# Reading an antibody interface with Protein veg

The target is Protein veg from Bacillota, and the sequence shown may be a single domain of it. The binder is an antibody Fv, with chains VH and VL.

Target: MIKPTKNIKDVKQMVKDCSAQRVAVRVNLGRNKSVSYSGILSGIYPALFTVKPDDKDFLGKTSYSYSDVLCGNVKIKRL

Starting design: VH: QVQLVQSGAEVKKPGASVKVSCKASGYTFDDYYIHWVRQAPGQGLEWMGYIFPLAGNTKYNEKFKGKATMTSDTSASTAYMELSSLRSDDTAVYYCARTGFSFRGGFKYWGQGTTVTVSS VL: DIVMTQSPSTLSASVGDRVTITCKASQSVDKYLAWYQQKPGKAPKLLISDFKKLQSGVPSRFSGSGSGTEFTLTISSLQPDDFATYFCQQTDKSPRTFGQGTKLEIK

A model of the two together, with the target as the first chain:
Amino acid sequence: MIKPTKNIKDVKQMVKDCSAQRVAVRVNLGRNKSVSYSGILSGIYPALFTVKPDDKDFLGKTSYSYSDVLCGNVKIKRL
Amino acid sequence: QVQLVQSGAEVKKPGASVKVSCKASGYTFDDYYIHWVRQAPGQGLEWMGYIFPLAGNTKYNEKFKGKATMTSDTSASTAYMELSSLRSDDTAVYYCARTGFSFRGGFKYWGQGTTVTVSS
Amino acid sequence: DIVMTQSPSTLSASVGDRVTITCKASQSVDKYLAWYQQKPGKAPKLLISDFKKLQSGVPSRFSGSGSGTEFTLTISSLQPDDFATYFCQQTDKSPRTFGQGTKLEIK
Repeated sequence: MIKPTKNIKDVKQMVKDCSAQRVAVRVNLGRNKSVSYSGILSGIYPALFTVKPDDKDFLGKTSYSYSDVLCGNVKIKRL
Repeated sequence: QVQLVQSGAEVKKPGASVKVSCKASGYTFDDYYIHWVRQAPGQGLEWMGYIFPLAGNTKYNEKFKGKATMTSDTSASTAYMELSSLRSDDTAVYYCARTGFSFRGGFKYWGQGTTVTVSS
Repeated sequence: DIVMTQSPSTLSASVGDRVTITCKASQSVDKYLAWYQQKPGKAPKLLISDFKKLQSGVPSRFSGSGSGTEFTLTISSLQPDDFATYFCQQTDKSPRTFGQGTKLEIK
């Protein structure tokens, strides 16, 4: 049995609660690769949200859909 | 109560390798970058790079690419730095360090240092 | 790499003196400058972050000033506990380079 722990509405609320807050982000890149960084959750939009990395030299993707969070491809933790 | 406790001193011959550990306590290990800094005898400090334990991704000072390998073990709250192909000029004290809350802040917390001596 | 140049390399002073150590960056580091104190056999201790932000537990006789490329650490009235080596560090860009150090000695 699949036990859902959240839905899109819950994800949107969690992201909203992190607005302008410092977060840790983990991104699944596929092929058993992940990247993580810390930053400020800088923008919230209808289809996506953005994180401004603390490290200016971070080169990875820094905008994500709410579905990315729901499916576990992106994990956000308020710091 | 944030503490970084490093492994003990090491004496190695040229060509060997060494792995220094840095055990963290008093905070959530995955939430903060661990930086490594070296200090050769009688000399200044050099930033070597960092690891972010959450996914284990690293950034190296170009000077130490190929020399240093940084890893971490979240279950042990421990960061590691391995130095390969040791030479006498790798003799130094090696520190792990963490910032306060701000990423671009200075290093508020330091390990006690691990002396690595490379001699023939 | 951003080169951090401290001056002087060695400074002799007496208890009660006002001392100033300078740190010059080869390019702007904005406000992201830290100062450390290090005593023999010990890890560095962070005194100041963000060029002027005094760390908790650091005596108020320590202060930082400057901007962009030139920064100073000032000790307003030198105490016996202050004889040590001091380092600046830019924390703006990788690699996070340090100055070469200033050894503060008793006169």

Numbering is sequential along each chain. The target's site combines strand residues (R22, A24 to R26, S34 to S38 and K77) with loop residues (D54, D55, K56, D57 and L79). Binder residues carry VH or VL to set them apart.

Every structure and outcome here comes from computation, not from an assay. Each candidate makes one swap in the incumbent, the best design so far, and is compared with it. Only a swap that improves on the incumbent is carried forward.

## VH F101→Y

In CDR-H3, VH F101 rests against target R22 and L79, and its backbone hydrogen-bonds to R22. What does an added hydroxyl do?

Result: Predicted affinity is essentially unchanged. Tyrosine only grazes R22 and L79, which suggests that close packing here contributes little.

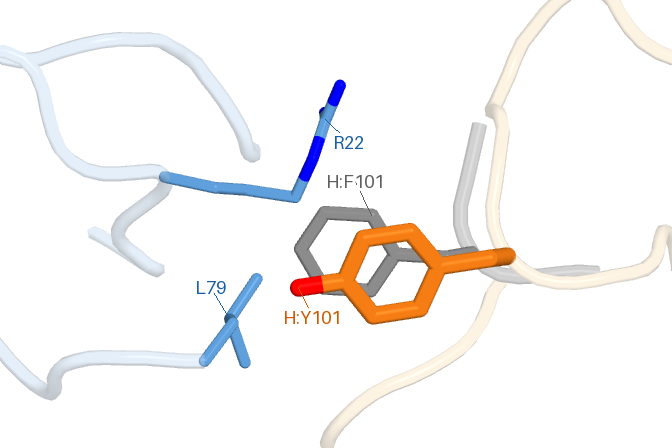
VH F101→Y beside target R22 and L79, with the old side chain gray, the new one orange and target residues blue. Here and below, any dashes link polar atoms that lie close in one sampled model; the text follows the consensus of the predictions, so the two can differ.

## VH F103→R

VH F103, also in CDR-H3, lies against target D54 and D55. How does arginine fare beside these acids?

Result: The swap is predicted to destabilize the complex severely. No reliable pose emerges, but the ring's packing may matter more than a complementary charge.

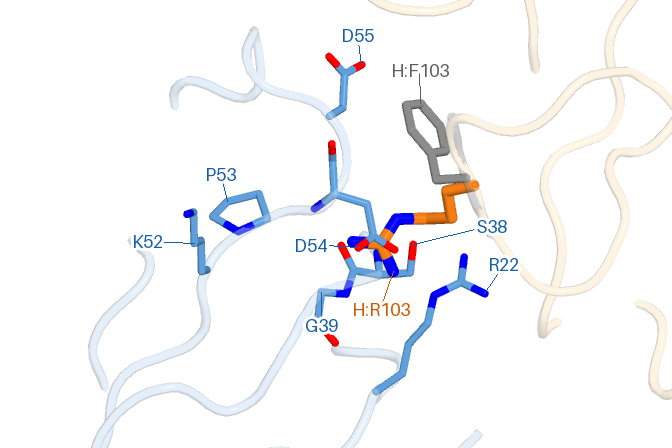
VH F103→R, laid onto the incumbent's pose, near target D54 and D55.

## VH A55→T

VH A55 in CDR-H2 nestles against target S34, V35 and S36, with a backbone hydrogen bond to S36. What happens with threonine?

Result: Predicted affinity decreases sharply. The binding geometry becomes uncertain, perhaps because a branched side chain crowds the backbone's approach to the strand.

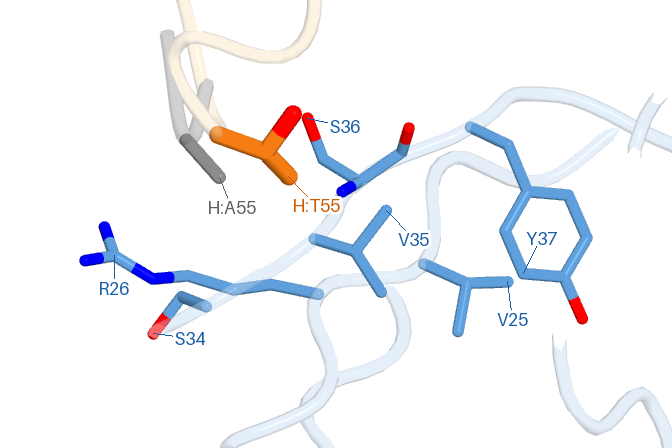
VH A55→T, overlaid on the incumbent's pose, beside target S34, V35 and S36.

## VL S94→L

VL S94 in CDR-L3 just brushes target D57. What does a larger, nonpolar side chain bring?

Result: Leucine is expected to reduce affinity greatly, and the complex cannot be placed with confidence. So light a contact hardly explains the loss, though greasy bulk may sit poorly beside an acidic loop.

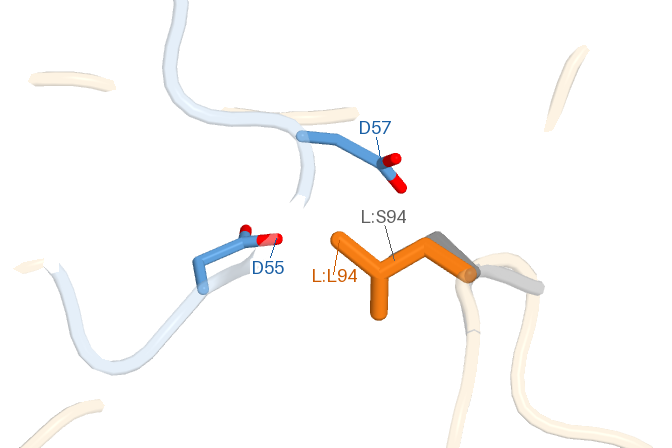
VL S94→L, laid onto the incumbent's pose, with target D55 and D57.

## VH Y33→H

VH Y33 in CDR-H1 hydrogen-bonds to the backbone of target S38. How does a smaller polar ring compare?

Result: A large decrease in affinity is predicted. There is no dependable pose to inspect, but histidine may be too short to reach that backbone.

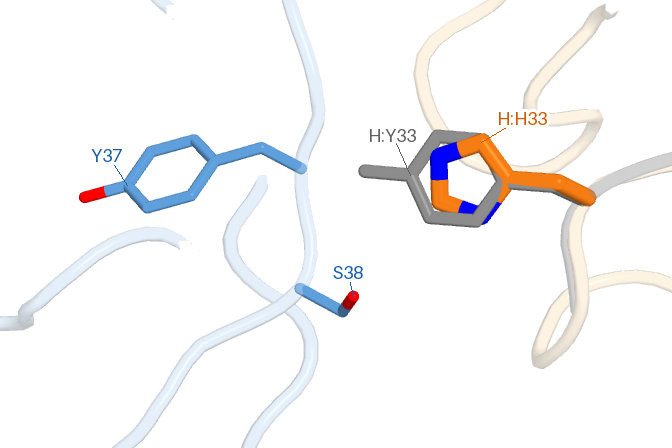
VH Y33→H, overlaid on the incumbent's pose, near target Y37 and S38.

## VH N57→Y

VH N57 in CDR-H2 sits against target V35 and S36, hydrogen-bonding to the backbone and side chain of S36. What follows from putting a ring here?

Result: Tyrosine is predicted to destabilize the complex strongly. Its contacts are unresolved, and its bulk plausibly obstructs the fit along the strand.

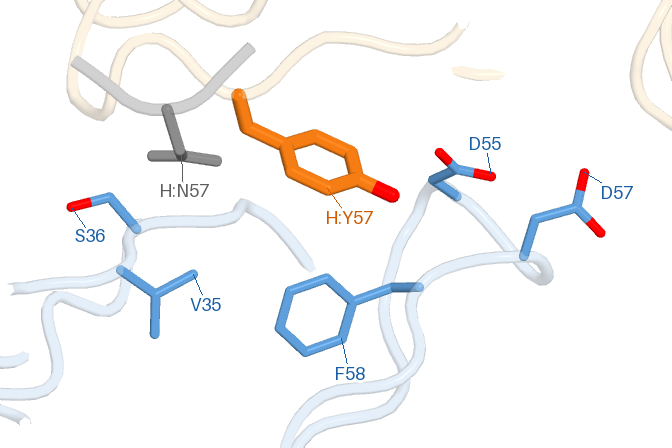
VH N57→Y with target V35, S36, D55, D57 and F58.

## VH N57→Q

Glutamine keeps the amide with which VH N57 engages target S36. What difference does an extra methylene make?

Result: Predicted affinity decreases, though less than with tyrosine. The pose is again uncertain, and the longer side chain may overshoot its hydrogen-bonding position.

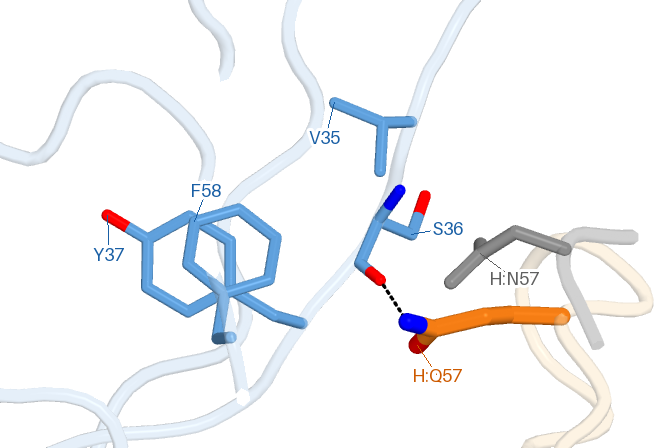
VH N57→Q beside target V35, S36, Y37 and F58.

## VL D92→S

VL D92 in CDR-L3 forms a salt bridge with target K56. How does a neutral hydroxyl serve?

Result: Serine is expected to reduce affinity substantially. No convincing binding mode remains, and loss of the charge pair is the likely cause.

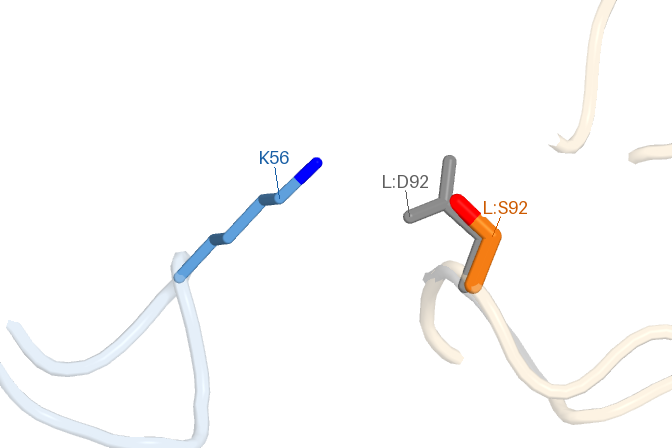
VL D92→S beside target K56.

## VL K93→Y

Next along CDR-L3, VL K93 has no consistent contact with the target. What does tyrosine do in its place?

Result: The swap is predicted to stabilize the complex, and this candidate becomes the incumbent. Tyrosine lightly touches target K56, while VH F101 loses its backbone hydrogen bond to target R22. The gain may come from removing a positive charge near K56, from offering it a ring, or both.

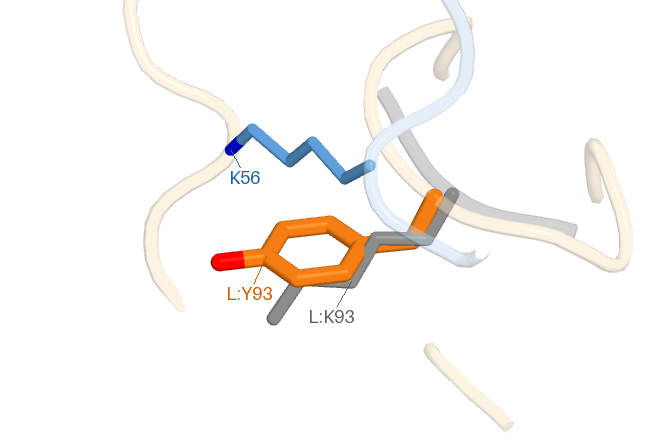
VL K93→Y next to target K56.

## VH I34→M

VH I34 lies in CDR-H1 but makes no lasting contact with the target. What comes of a more flexible hydrophobic residue?

Result: Predicted affinity holds about level, so the incumbent stays. Methionine does not engage the target either, which probably explains the indifference.

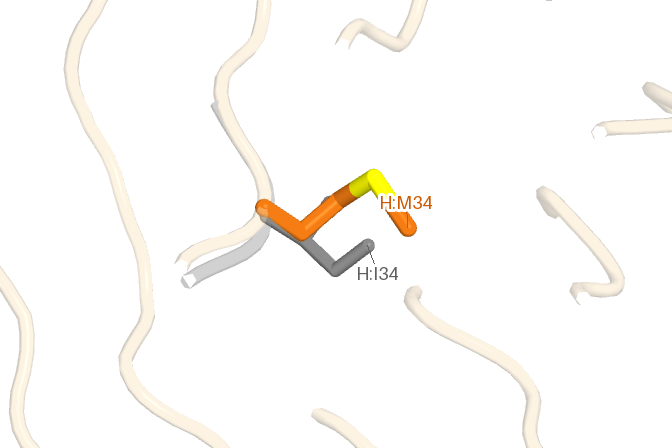
VH I34→M, with no target residue near enough to draw.

## VL D92→S beside VL Y93

VL D92 still pairs with target K56, now with tyrosine as its neighbor. How does serine fare in this setting?

Result: Once more, predicted affinity decreases steeply, and the pose is unreliable. The tyrosine apparently cannot stand in for the salt bridge.

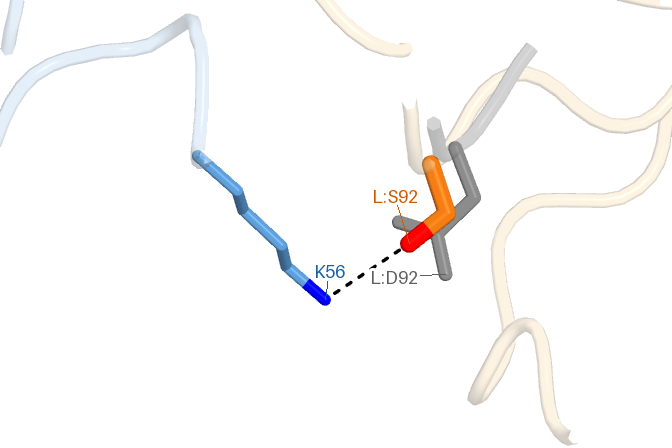
VL D92→S shown with target K56.

## VH N57→S

VH N57 leans on target V35 and S36 and hydrogen-bonds to the latter. What happens when the side chain gets shorter?

Result: Serine is expected to enhance affinity and joins VL Y93 in the incumbent. It retains only the bond to the S36 backbone. Elsewhere, VH Y33 gains a hydrogen bond to the target S38 side chain, and VH F52 now meets target A24. Since glutamine and tyrosine both fare worse than asparagine, a small residue may let the loops settle more snugly.

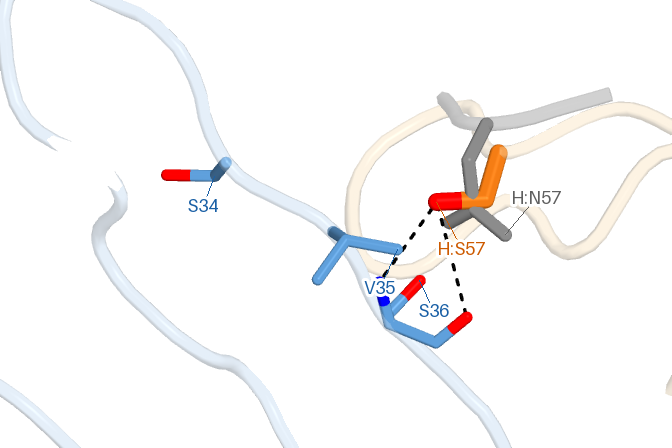
VH N57→S alongside target S34, V35 and S36.

## VH Y50→V

VH Y50 in CDR-H2 hydrogen-bonds to target D55. What is the effect of a compact valine?

Result: Marked destabilization of the complex is predicted. The new arrangement is unclear, but valine lacks both the reach and the hydroxyl for that bond, a likely reason.

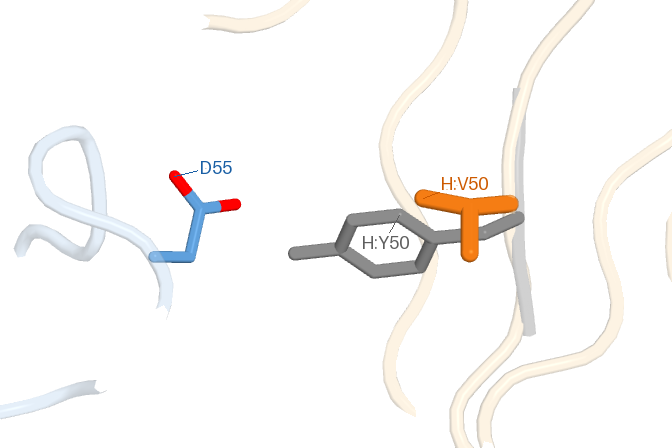
VH Y50→V, laid onto the incumbent's pose, near target D55.

## VH F52→N

VH F52 in CDR-H2 covers target A24, S36 and Y37. How does a polar amide suit this surface?

Result: Predicted affinity decreases greatly, with no trustworthy pose. Asparagine probably cannot replace the ring's broad contact across the strands.

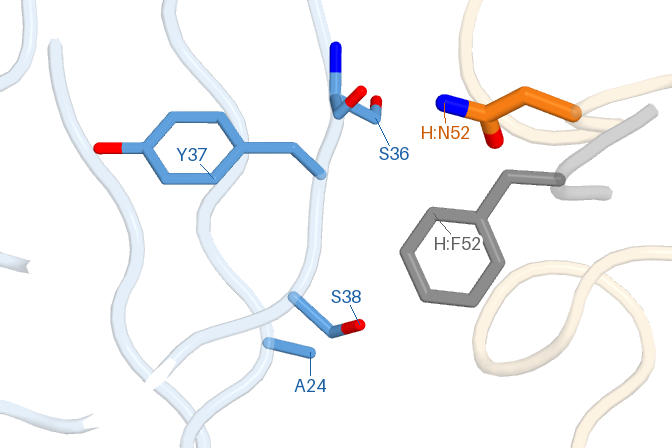
VH F52→N with target A24, S36, Y37 and S38.

## VH F103→S

VH F103 presses against target D54 and D55. What about a small hydrogen-bond donor there?

Result: Serine is predicted to destabilize the complex badly, and its contacts cannot be assigned. Together with arginine, it suggests that polar groups are a poor exchange for this ring's packing.

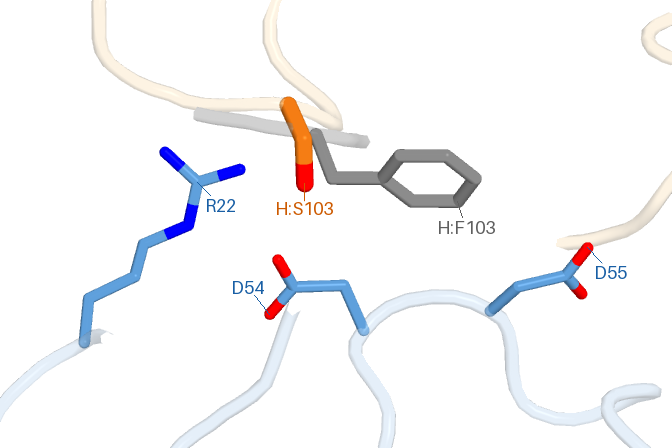
VH F103→S, overlaid on the incumbent's pose, with target R22, D54 and D55.

## VH F101→I

In the incumbent, VH F101 lies against target R22 and again has its backbone bond to it. What changes with an aliphatic side chain?

Result: Expected affinity is much the same, and phenylalanine stays. Isoleucine only skims R22, so, as with tyrosine, the position appears tolerant.

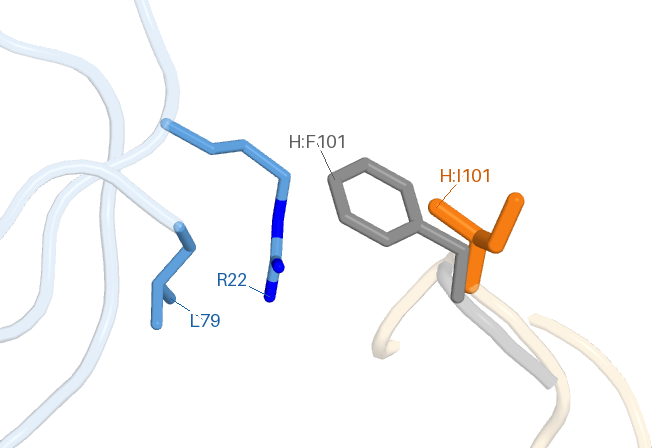
VH F101→I near target R22 and L79.

## VH D31→N

VH D31 in CDR-H1 makes a salt bridge with target K77 and rests on L79. What happens when the shape stays but the charge goes?

Result: Predicted affinity increases, making this candidate the incumbent. Asparagine hydrogen-bonds to K77 and keeps the L79 contact. These contacts alone do not explain the gain, although an amide may cost less to remove from water than a carboxylate.

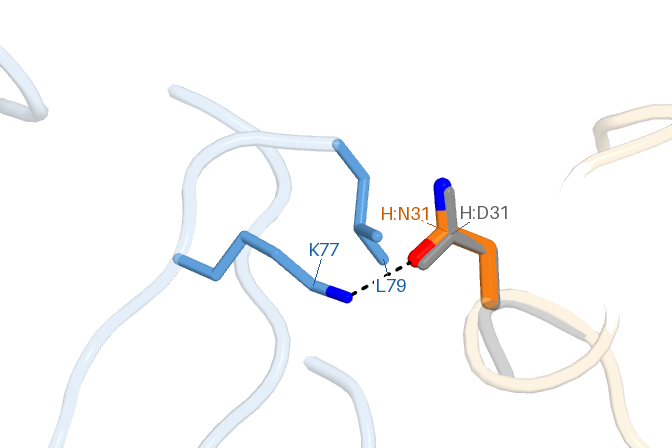
VH D31→N beside target K77 and L79.

## VH Y33→K

VH Y33 now sits against target S38 and hydrogen-bonds to both its backbone and side chain. How does a long, flexible donor compare?

Result: Lysine is expected to reduce affinity drastically, leaving the pose undetermined. Taken with histidine, this points to a need for tyrosine's rigidly placed hydroxyl.

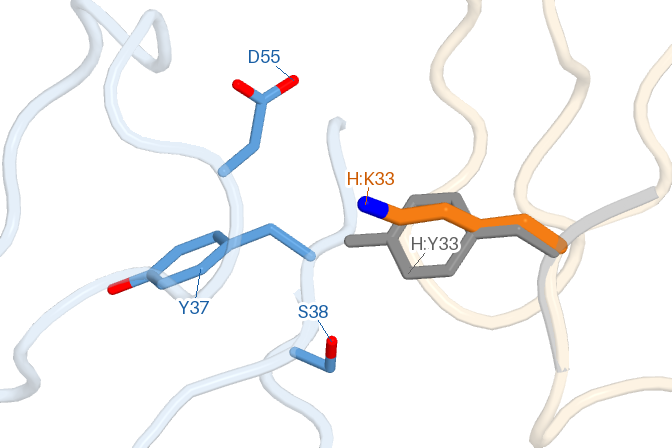
VH Y33→K, laid onto the incumbent's pose, near target Y37, S38 and D55.

## VH D31→N / VH N57→S / VL K93→Y

The best design overall carries these three swaps. Its predicted affinity is far higher than that of the start, and its interface is modelled with confidence.

Final design: VH: QVQLVQSGAEVKKPGASVKVSCKASGYTFDNYYIHWVRQAPGQGLEWMGYIFPLAGSTKYNEKFKGKATMTSDTSASTAYMELSSLRSDDTAVYYCARTGFSFRGGFKYWGQGTTVTVSS VL: DIVMTQSPSTLSASVGDRVTITCKASQSVDKYLAWYQQKPGKAPKLLISDFKKLQSGVPSRFSGSGSGTEFTLTISSLQPDDFATYFCQQTDYSPRTFGQGTKLEIK

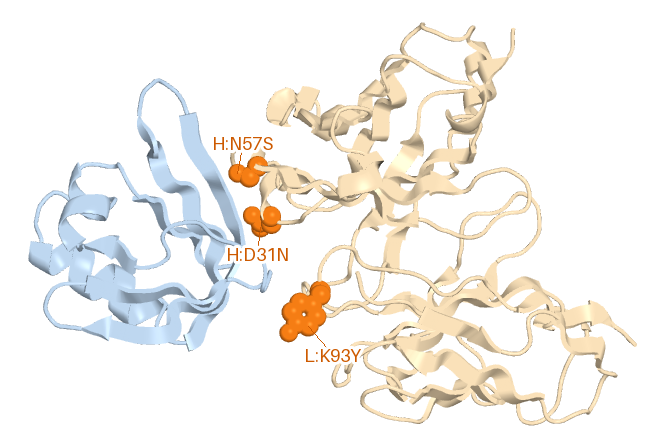
The whole final complex, with the target pale blue, the binder pale orange and the side chains that differ from the start as orange spheres.

## What this target wants

Along the target's strands, the predictions favor aromatic rings flanked by small residues. VH Y33 supplies a hydroxyl to target S38, and VH F52 spreads over A24 and S36 to S38. VH A55 and VH S57 hydrogen-bond to target S36, and the larger residues tried at either position lower predicted affinity.

At the target's charged loop, the predictions favor a ring at VH F103 against D54 and D55, tyrosine at VH Y50 to reach D55, and an acid at VL D92 to pair with K56. Beside that acid, VL Y93 lies against K56 in the final model and is preferred to lysine, while VL S94, whose backbone now bonds to target D57, is preferred to leucine.

Salt bridges need judging individually, since neutral VH N31 is favored over aspartate opposite target K77. There is some latitude at VH F101, which accepts tyrosine or isoleucine, and at VH I34, which accepts methionine. The changes to avoid, on these predictions, are adding bulk near target S36 or D57, removing the acid that faces K56, and trading the rings at VH Y33, VH Y50, VH F52 and VH F103 for smaller or positively charged side chains like those tried.